# A nanobody against a bAvd-like domain-containing protein

The target is a bAvd-like domain-containing protein from Desulfobacterales.

Target sequence: MAKYEHLPIYKKAFELNVYFETIVRGFSRYHKYSLGTELRTSARDAVQLIIRANNTRDKNPILLELREHLEKIKLTIRLCKEVKAFNNFNSFQVAFNLVSDISRQNEGWLKSLRLKKQ

Starting nanobody, numbered sequentially along the chain: QVQLQESGGGLVQAGGSLRLSCAASGRTSSIAIMGWFRQAPGKEREFVAAIFLSLGSENYADSVKGRFTISRDNAKNTVYLQMNSLKPEDTAVYYCAALGDESKDGTFDYWGQGTQVTVSS

In silico complex, binder last:
């Protein structure tokens, strides 16, 4: 639809949201409405930040906010693994690699903005 | 259901290359993610690479990033893993795996038989 839909970082964040819906569907009732809700909400917020950054001239503050948000998602994924909210180890591996790749792309975006000012 | 058939494994010297193939058959329209996992003797199965069919993004484990490339030929329902700059640490049985759109918890429900990759020093 909009030009943000072709951004690699948007594609990965959208696919992370789809994957978290699948993962959380398998959470126990105890975890589904606590850590599971946190995962889903945080993933949606990440997509919204990417869209906002694309639509805003001064992107730096938004991408710094996204950095902090992605670190929160990584923490939540690790907590889910530790309390065994994930039903299998493969789901953790895929989820964590997706978030880590989004983080690396966000850092690349921040770097490109800094280099353009030089 | 979905059936997965791997091919392309073998013995190769360190620094060499191999290309693995995975052909999917059956209810292939229900596949949401295809990818590769590997298992070395005495170790847990670990993620290698995946391709998400909704928007086509590729995802790689850090240990293989820059050396391995996953690709897909949608017309043939086939996924490839091009493995370059192979190291002895890459020695493992490589499994093709698929996640169907009916998955309840992100489980890869469909697995191939595995193909051995051995990298000699």
């Amino acid at each position: 639809m909009a030009k943000y839909e072709h951004l690699p970082i948007y594609k990965k964040a959208f696919e992370l949201n789809v994957y978290f819906e699948t993962i959380v569907r398998g959470f126990s009732r105890y975890h589904k409405y606590s850590l599971g809700t946190e995962l889903r909400t945080s993933a949606r917020d990440a997509v919204q930040l990417i869209i906002r950054a694309n639509n805003t001239r001064d992107k730096n503050p938004i991408l710094l906010e996204l950095r902090e948000h992605l670190e929160k998602i990584k923490l939540t994924i690790r907590l889910c693994k530790e309390v065994k909210a994930f039903n299998n180890f493969n789901s953790f591996q895929v989820a964590f690699n997706l978030v880590s790749d989004i983080s690396r792309q966000n850092e690349g975006w921040l770097k490109s903005l800094r280099l353009k000012k030089q | 259901q979905v059936q997965l058939q791997e091919s392309g494994g073998g013995l190769v010297q360190a620094g060499g290359s191999l290309r693995l193939s995975c052909a999917a058959s059956g209810r292939t329209s229900s596949i949401a993610i295809m990818g590769w996992f590997r298992q070395a003797p005495g170790k847990e199965r670990e993620f290698v690479a995946a391709i998400f069919l909704s928007l086509g993004s590729e995802n790689y484990a850090d240990s293989v990033k820059g050396r391995f490339t996953i690709s897909r030929d949608n017309a043939k329902n086939t996924v490839y893993l091009q493995m370059n700059s192979l190291k002895p640490e890459d020695t493992a049985v490589y499994y093709c795996a698929a996640l169907g759109d009916e998955s309840k918890d992100g489980t890869f429900d469909y697995w191939g038989q595995g193909t051995q990759v051995t990298v000699s020093s």

Every structure and binding effect here is a computed prediction; nothing has been measured.

## The CDR loops

Problem: The starting nanobody is our template, the design to beat. Would ordering it with I33Y, S54R, G56L and K104Y give us a better predicted binder?

Solution: No, a far worse one. In the template, I33 rests on target Y19, S54 and G56 hydrogen-bond to target E15, and K104 pairs backbones with target G26. The candidate has no reliable pose, and no single substitution can be blamed.

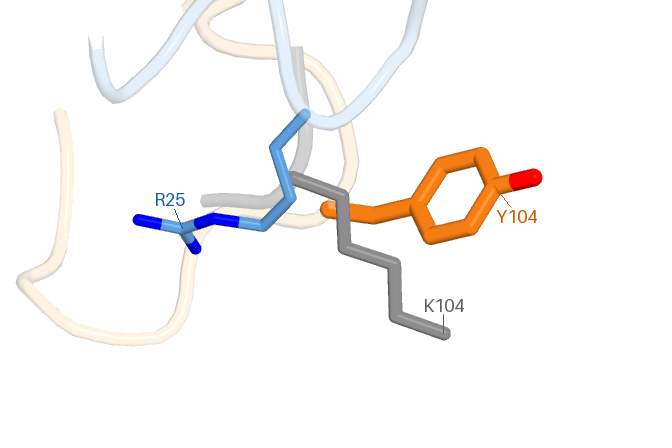
K104Y near target R25, with the old side chain gray, the new one orange and target residues blue. Throughout, dashed lines are the polar contacts of just the one model drawn; the text goes by what most predictions agree on, which may be fewer bonds.

Problem: After N59R in CDR2, is the nanobody predicted to bind more or less avidly?

Solution: Much less avidly, it seems. N59 lies against target N97 and L98, whereas the arginine version finds no convincing placement. A long, charged side chain may not fit there.

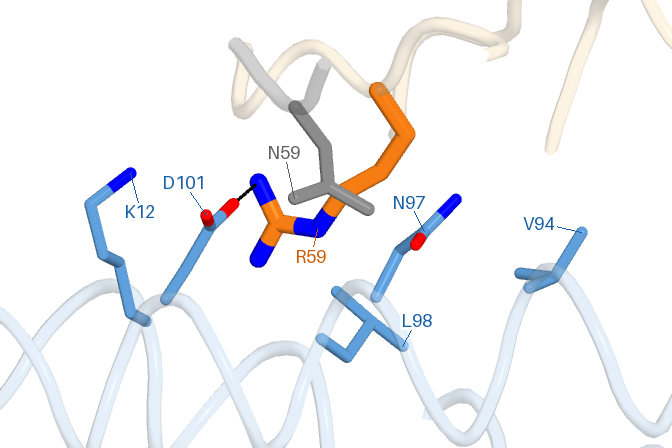
N59R with target K12, V94, N97, L98 and D101.

Problem: Characterise the predicted effect of F52W, also in CDR2.

Solution: Strongly unfavourable: modelled binding suffers. F52 sits against target E15 and L98, and with tryptophan no dependable complex emerges. The double ring is probably too large.

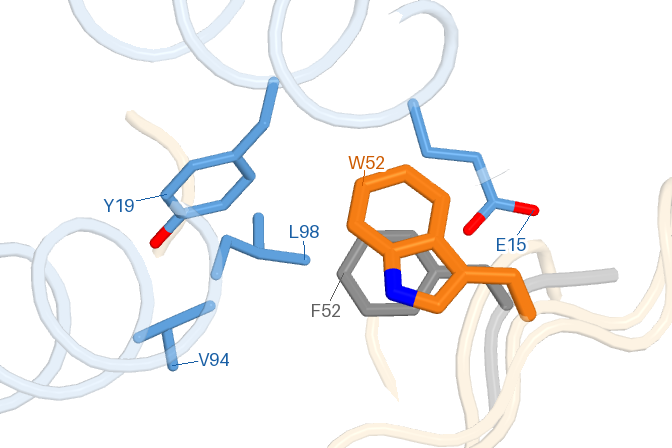
F52W with target E15, Y19, V94 and L98.

Problem: Would T107G in CDR3 be considered affinity-maturing?

Solution: Yes, predicted affinity rises greatly, and this candidate becomes the template. Threonine's hydrogen bond to target N88 goes, and glycine only grazes target N88 and S91.

Elsewhere, framework F37 gains target V94, R45 bonds to target Q93, and N59 trades contact with target N97 for a hydrogen bond to K12. L55 loses its contact with target K11 and its bond to E15. Removing a branched side chain may let the whole nanobody settle better.

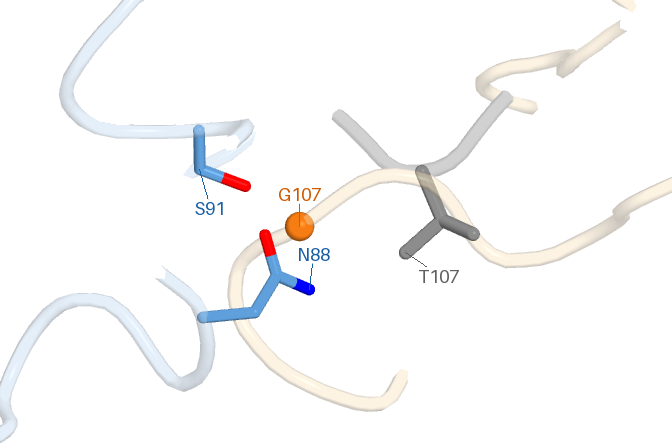
T107G with target N88 and S91.

## CDR2 and its neighbouring loops

Problem: Would ordering L55I, N59D and D105Y give us a better binder in the model?

Solution: No, a much worse one, without a trustworthy pose. The template's L55 leans on target F14 and E15, N59 bonds to target K12 and E15, and D105 meets target N87. Aspartate at 59 might repel that glutamate, but the substitutions cannot be separated.

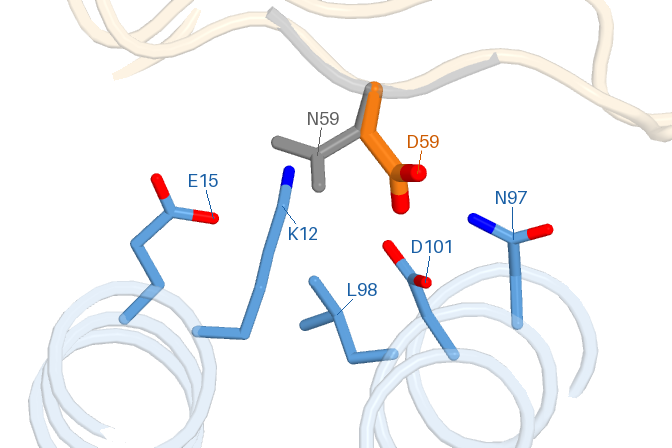
N59D laid onto the template's pose, with target K12, E15, N97, L98 and D101.

Problem: After F52L, is binding expected to be more or less avid?

Solution: Less avid, it seems. F52 now spans target E15, V18, Y19 and L98; leucine keeps only V18. Nanobody F37 and L99 also lose contacts. Hydrophobicity alone apparently cannot replace the broad ring.

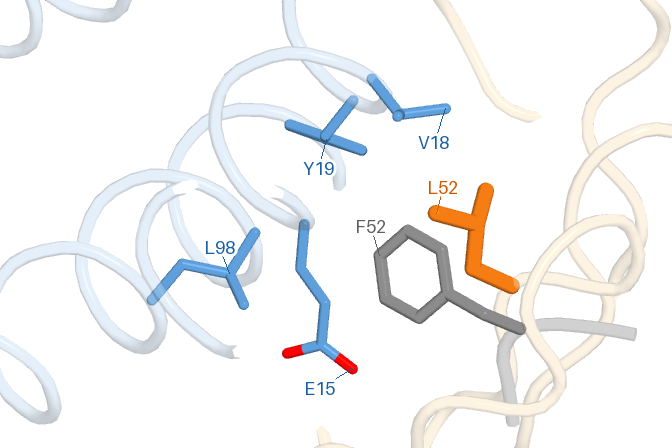
F52L with target E15, V18, Y19 and L98.

Problem: Characterise the effect of S57T on computed binding.

Solution: Neutral: it is essentially unaltered, so the template stays. Both residues carry a hydroxyl, and both touch and hydrogen-bond to target E15. The extra methyl adds no new partner.

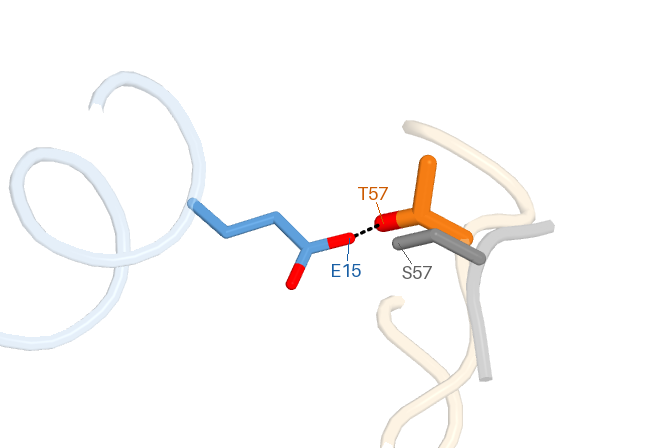
S57T with target E15.

Problem: Would F52Y, S57L, E58D and G107L together mature affinity?

Solution: No, they erode predicted affinity severely, leaving no credible pose. They alter the ring over target V18 and Y19, remove the hydroxyl serving target E15, shorten the residue whose backbone bonds to target K12, and add bulk beside target N88. Any of these could contribute.

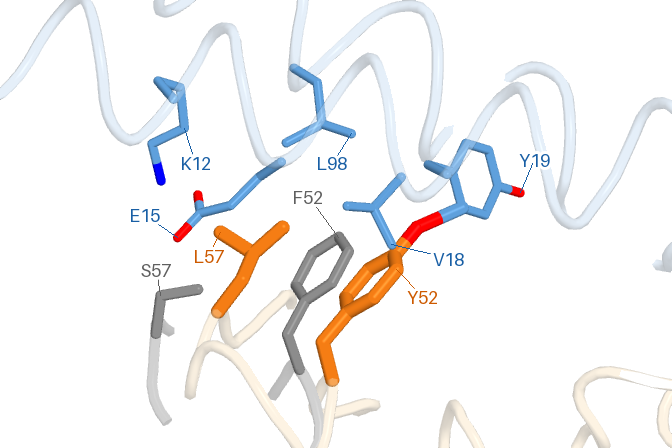
F52Y and S57L with target K12, E15, V18, Y19 and L98.

Problem: Would ordering F52Y, L99R, D101T and E102W give us a better predicted binder?

Solution: No, a far worse one that cannot be placed with confidence. Nanobody D101 and E102 contribute little contact, but L99 nestles against target Y19, T22 and I23. Arginine brings charge to that largely nonpolar patch, a plausible cost, though F52 changes too.

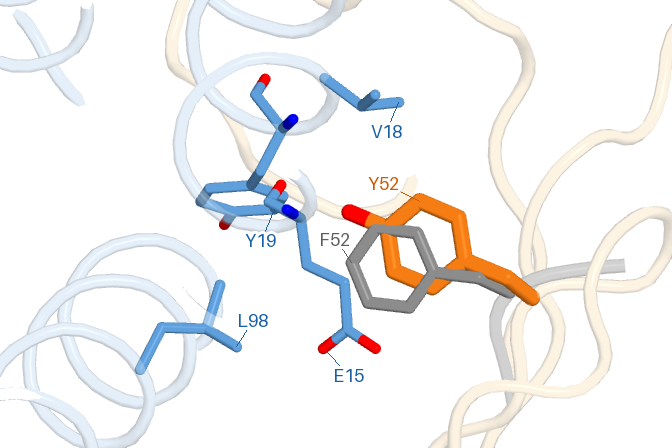
F52Y laid onto the template's pose, with target E15, V18, Y19 and L98.

## CDR3, with CDR1 and CDR2 alongside

Problem: After G100F, D101T, G106L and F108W, does the modelled nanobody bind more or less avidly?

Solution: Much less avidly, it seems. F100, like glycine, only skims target T22. T101 gains a backbone bond to target R25, and W108 adds target Y19 while keeping V94.

However, G106's backbone bonds to target G26 and S91 disappear, and L106 just brushes target N87. The new contacts perhaps cannot repay that lost anchoring.

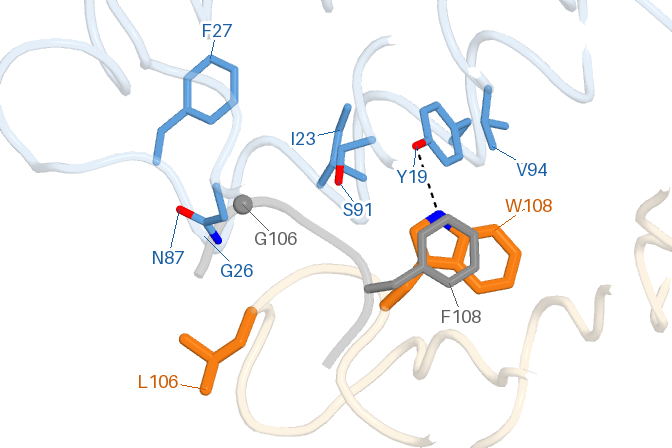
F108W and G106L with target Y19, I23, G26, F27, N87, S91 and V94.

Problem: Characterise the predicted effect of G56D, D105S and G106A.

Solution: Favourable: modelled binding improves, and all three enter the template. Position 56 has no lasting contact before or after, and S105 still hydrogen-bonds to target N87, with less packing.

A106 keeps the backbone bonds to target G26 and S91, adds one to N87, and reaches target F27 and F86. A methyl plausibly fills a small hydrophobic space, although it is not tested alone.

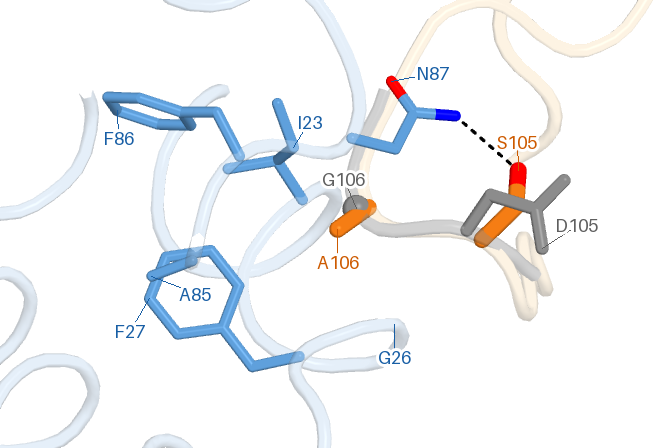
G106A and D105S with target I23, G26, F27, A85, F86 and N87.

Problem: Would A32Y, F52R and S103W be considered affinity-maturing?

Solution: No, predicted affinity falls steeply and no reliable pose remains. A32 in CDR1 lightly touches target T22, as S103 does target R25 and G26. Both become bulky while the ring against target V18 and L98 gives way to a charge, so crowding and lost packing are both possible.

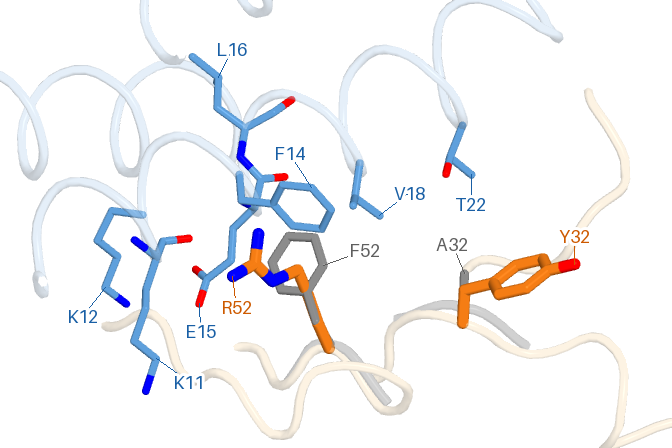
F52R and A32Y laid onto the template's pose, with target K11, K12, F14, E15, L16, V18 and T22.

Problem: Would ordering S57T, E102D, K104R and G107S give us a better binder in the model?

Solution: Yes, a better one, and it becomes the template. T57 keeps the bond to target E15. Nanobody D102 and R104 still only graze target R25 and G26 respectively, and S107 adds a faint touch on target N88.

Elsewhere, K65 gains a salt bridge to target D101, though D62 also nears that like charge, and A106 loses target F86. The contacts do not clearly explain the gain.

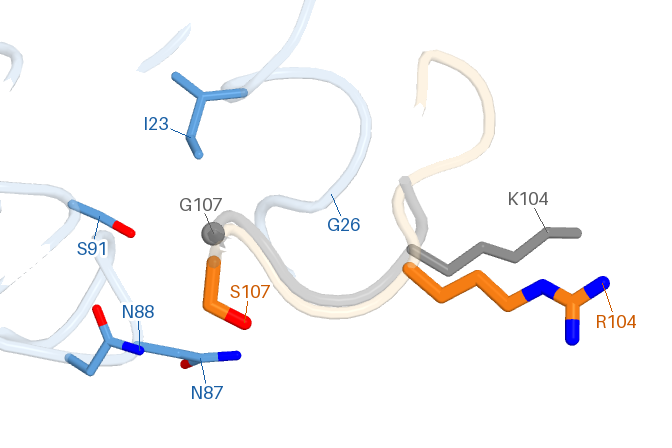
G107S and K104R with target I23, G26, N87, N88 and S91.

Problem: After E58S, L99I, S105G and S107R, is predicted binding more or less avid?

Solution: Far less avid, it seems. Positions 58 and 105 lose their backbone bonds to target K12 and N87. I99 only skims target Y19 and T22 and loses I23, perhaps because isoleucine branches closer to the backbone. R107 meets target N87 and nanobody D101 gains a salt bridge to target R25, apparently without compensating.

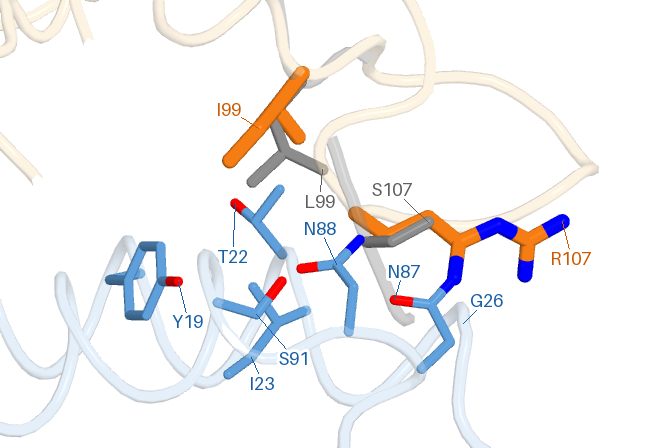
S107R and L99I with target Y19, T22, I23, G26, N87, N88 and S91.

Problem: Characterise the computed effect of E58D, S105F and A106L.

Solution: Strongly unfavourable: predicted binding suffers. D58 keeps the bond to target K12, but F105 has no stable partner where serine bonded to target N87. L106 touches target I23 and G26 yet loses F27 and alanine's backbone bonds. Both candidates with leucine here lose that anchoring, suggesting it is too big.

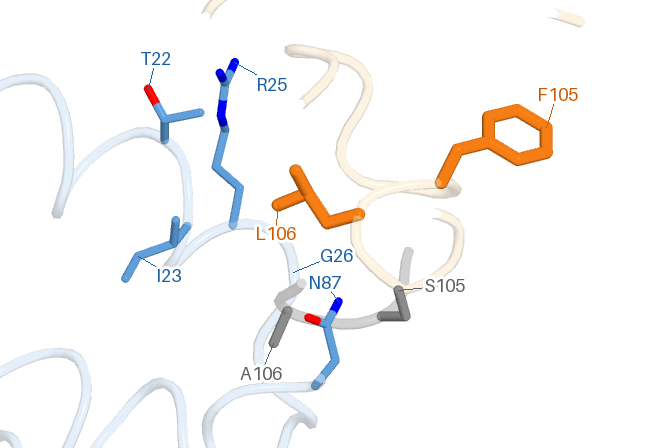
A106L and S105F, the old binder laid onto the new pose, with target T22, I23, R25, G26 and N87.

## Side chains facing the target's helices

Problem: Would F52V be considered an affinity-maturing change?

Solution: No, it sharply erodes predicted affinity. Valine keeps target E15 but loses V18, Y19 and L98. As with leucine, a smaller side chain seems to leave this surface uncovered.

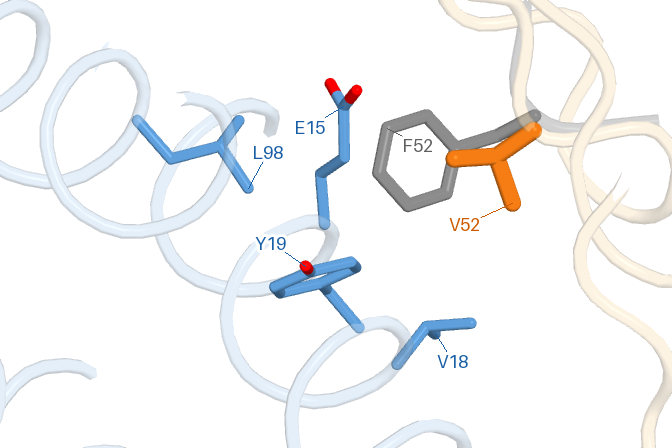
F52V with target E15, V18, Y19 and L98.

Problem: Would ordering F108L in CDR3 give us a better predicted binder?

Solution: No, a worse one. F108 rests on target V94, which leucine does not steadily reach. Nanobody D109 and W111 gain target N88 and N90, but K65 loses its salt bridge and A106 loses target F27. The ring may help hold CDR3 in place.

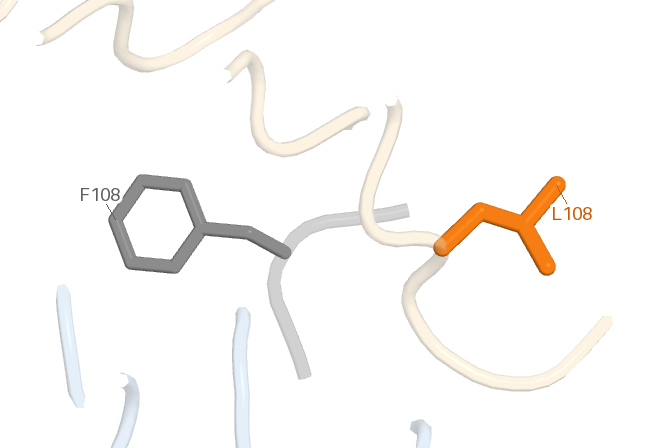
F108L, the old binder laid onto the new pose, with no target residue close enough to draw.

## What the target wants

The best design carries G56D, S57T, E102D, K104R, D105S, G106A and T107S. It is predicted to bind far better than the start, with a confidently modelled interface.

Final sequence: QVQLQESGGGLVQAGGSLRLSCAASGRTSSIAIMGWFRQAPGKEREFVAAIFLSLDTENYADSVKGRFTISRDNAKNTVYLQMNSLKPEDTAVYYCAALGDDSRSASFDYWGQGTQVTVSS

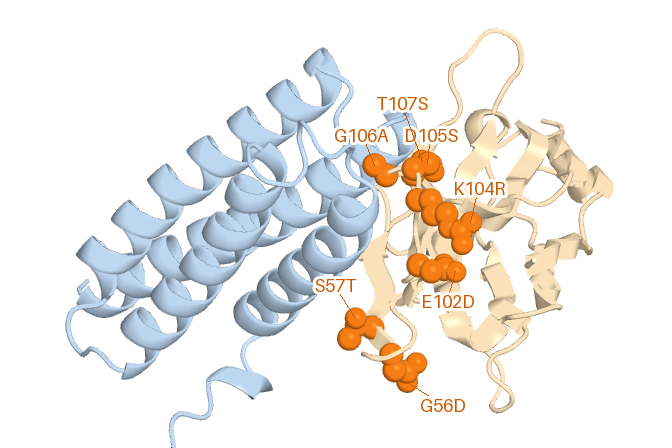
The whole final complex, target pale blue and binder pale orange, with side chains that differ from the start as orange spheres.

The predictions favour phenylalanine at nanobody position 52, covering target E15, V18, Y19 and L98, and at 108, against target V94. Framework F37 and F47 also meet V94, while L55 and L99 cover hydrophobic patches around target F14 and Y19. Target E15 suits small polar partners: serine or threonine at 57 and asparagine at 59.

Near target G26, F27 and N87, the predictions favour a compact CDR3 that bonds through its backbone, with serine at 105, alanine at 106, and glycine or serine at 107. They argue against replacing F52, shrinking F108 or putting arginine at 59. Bulky residues at 105 to 107 also look best avoided, though that evidence comes from combined substitutions.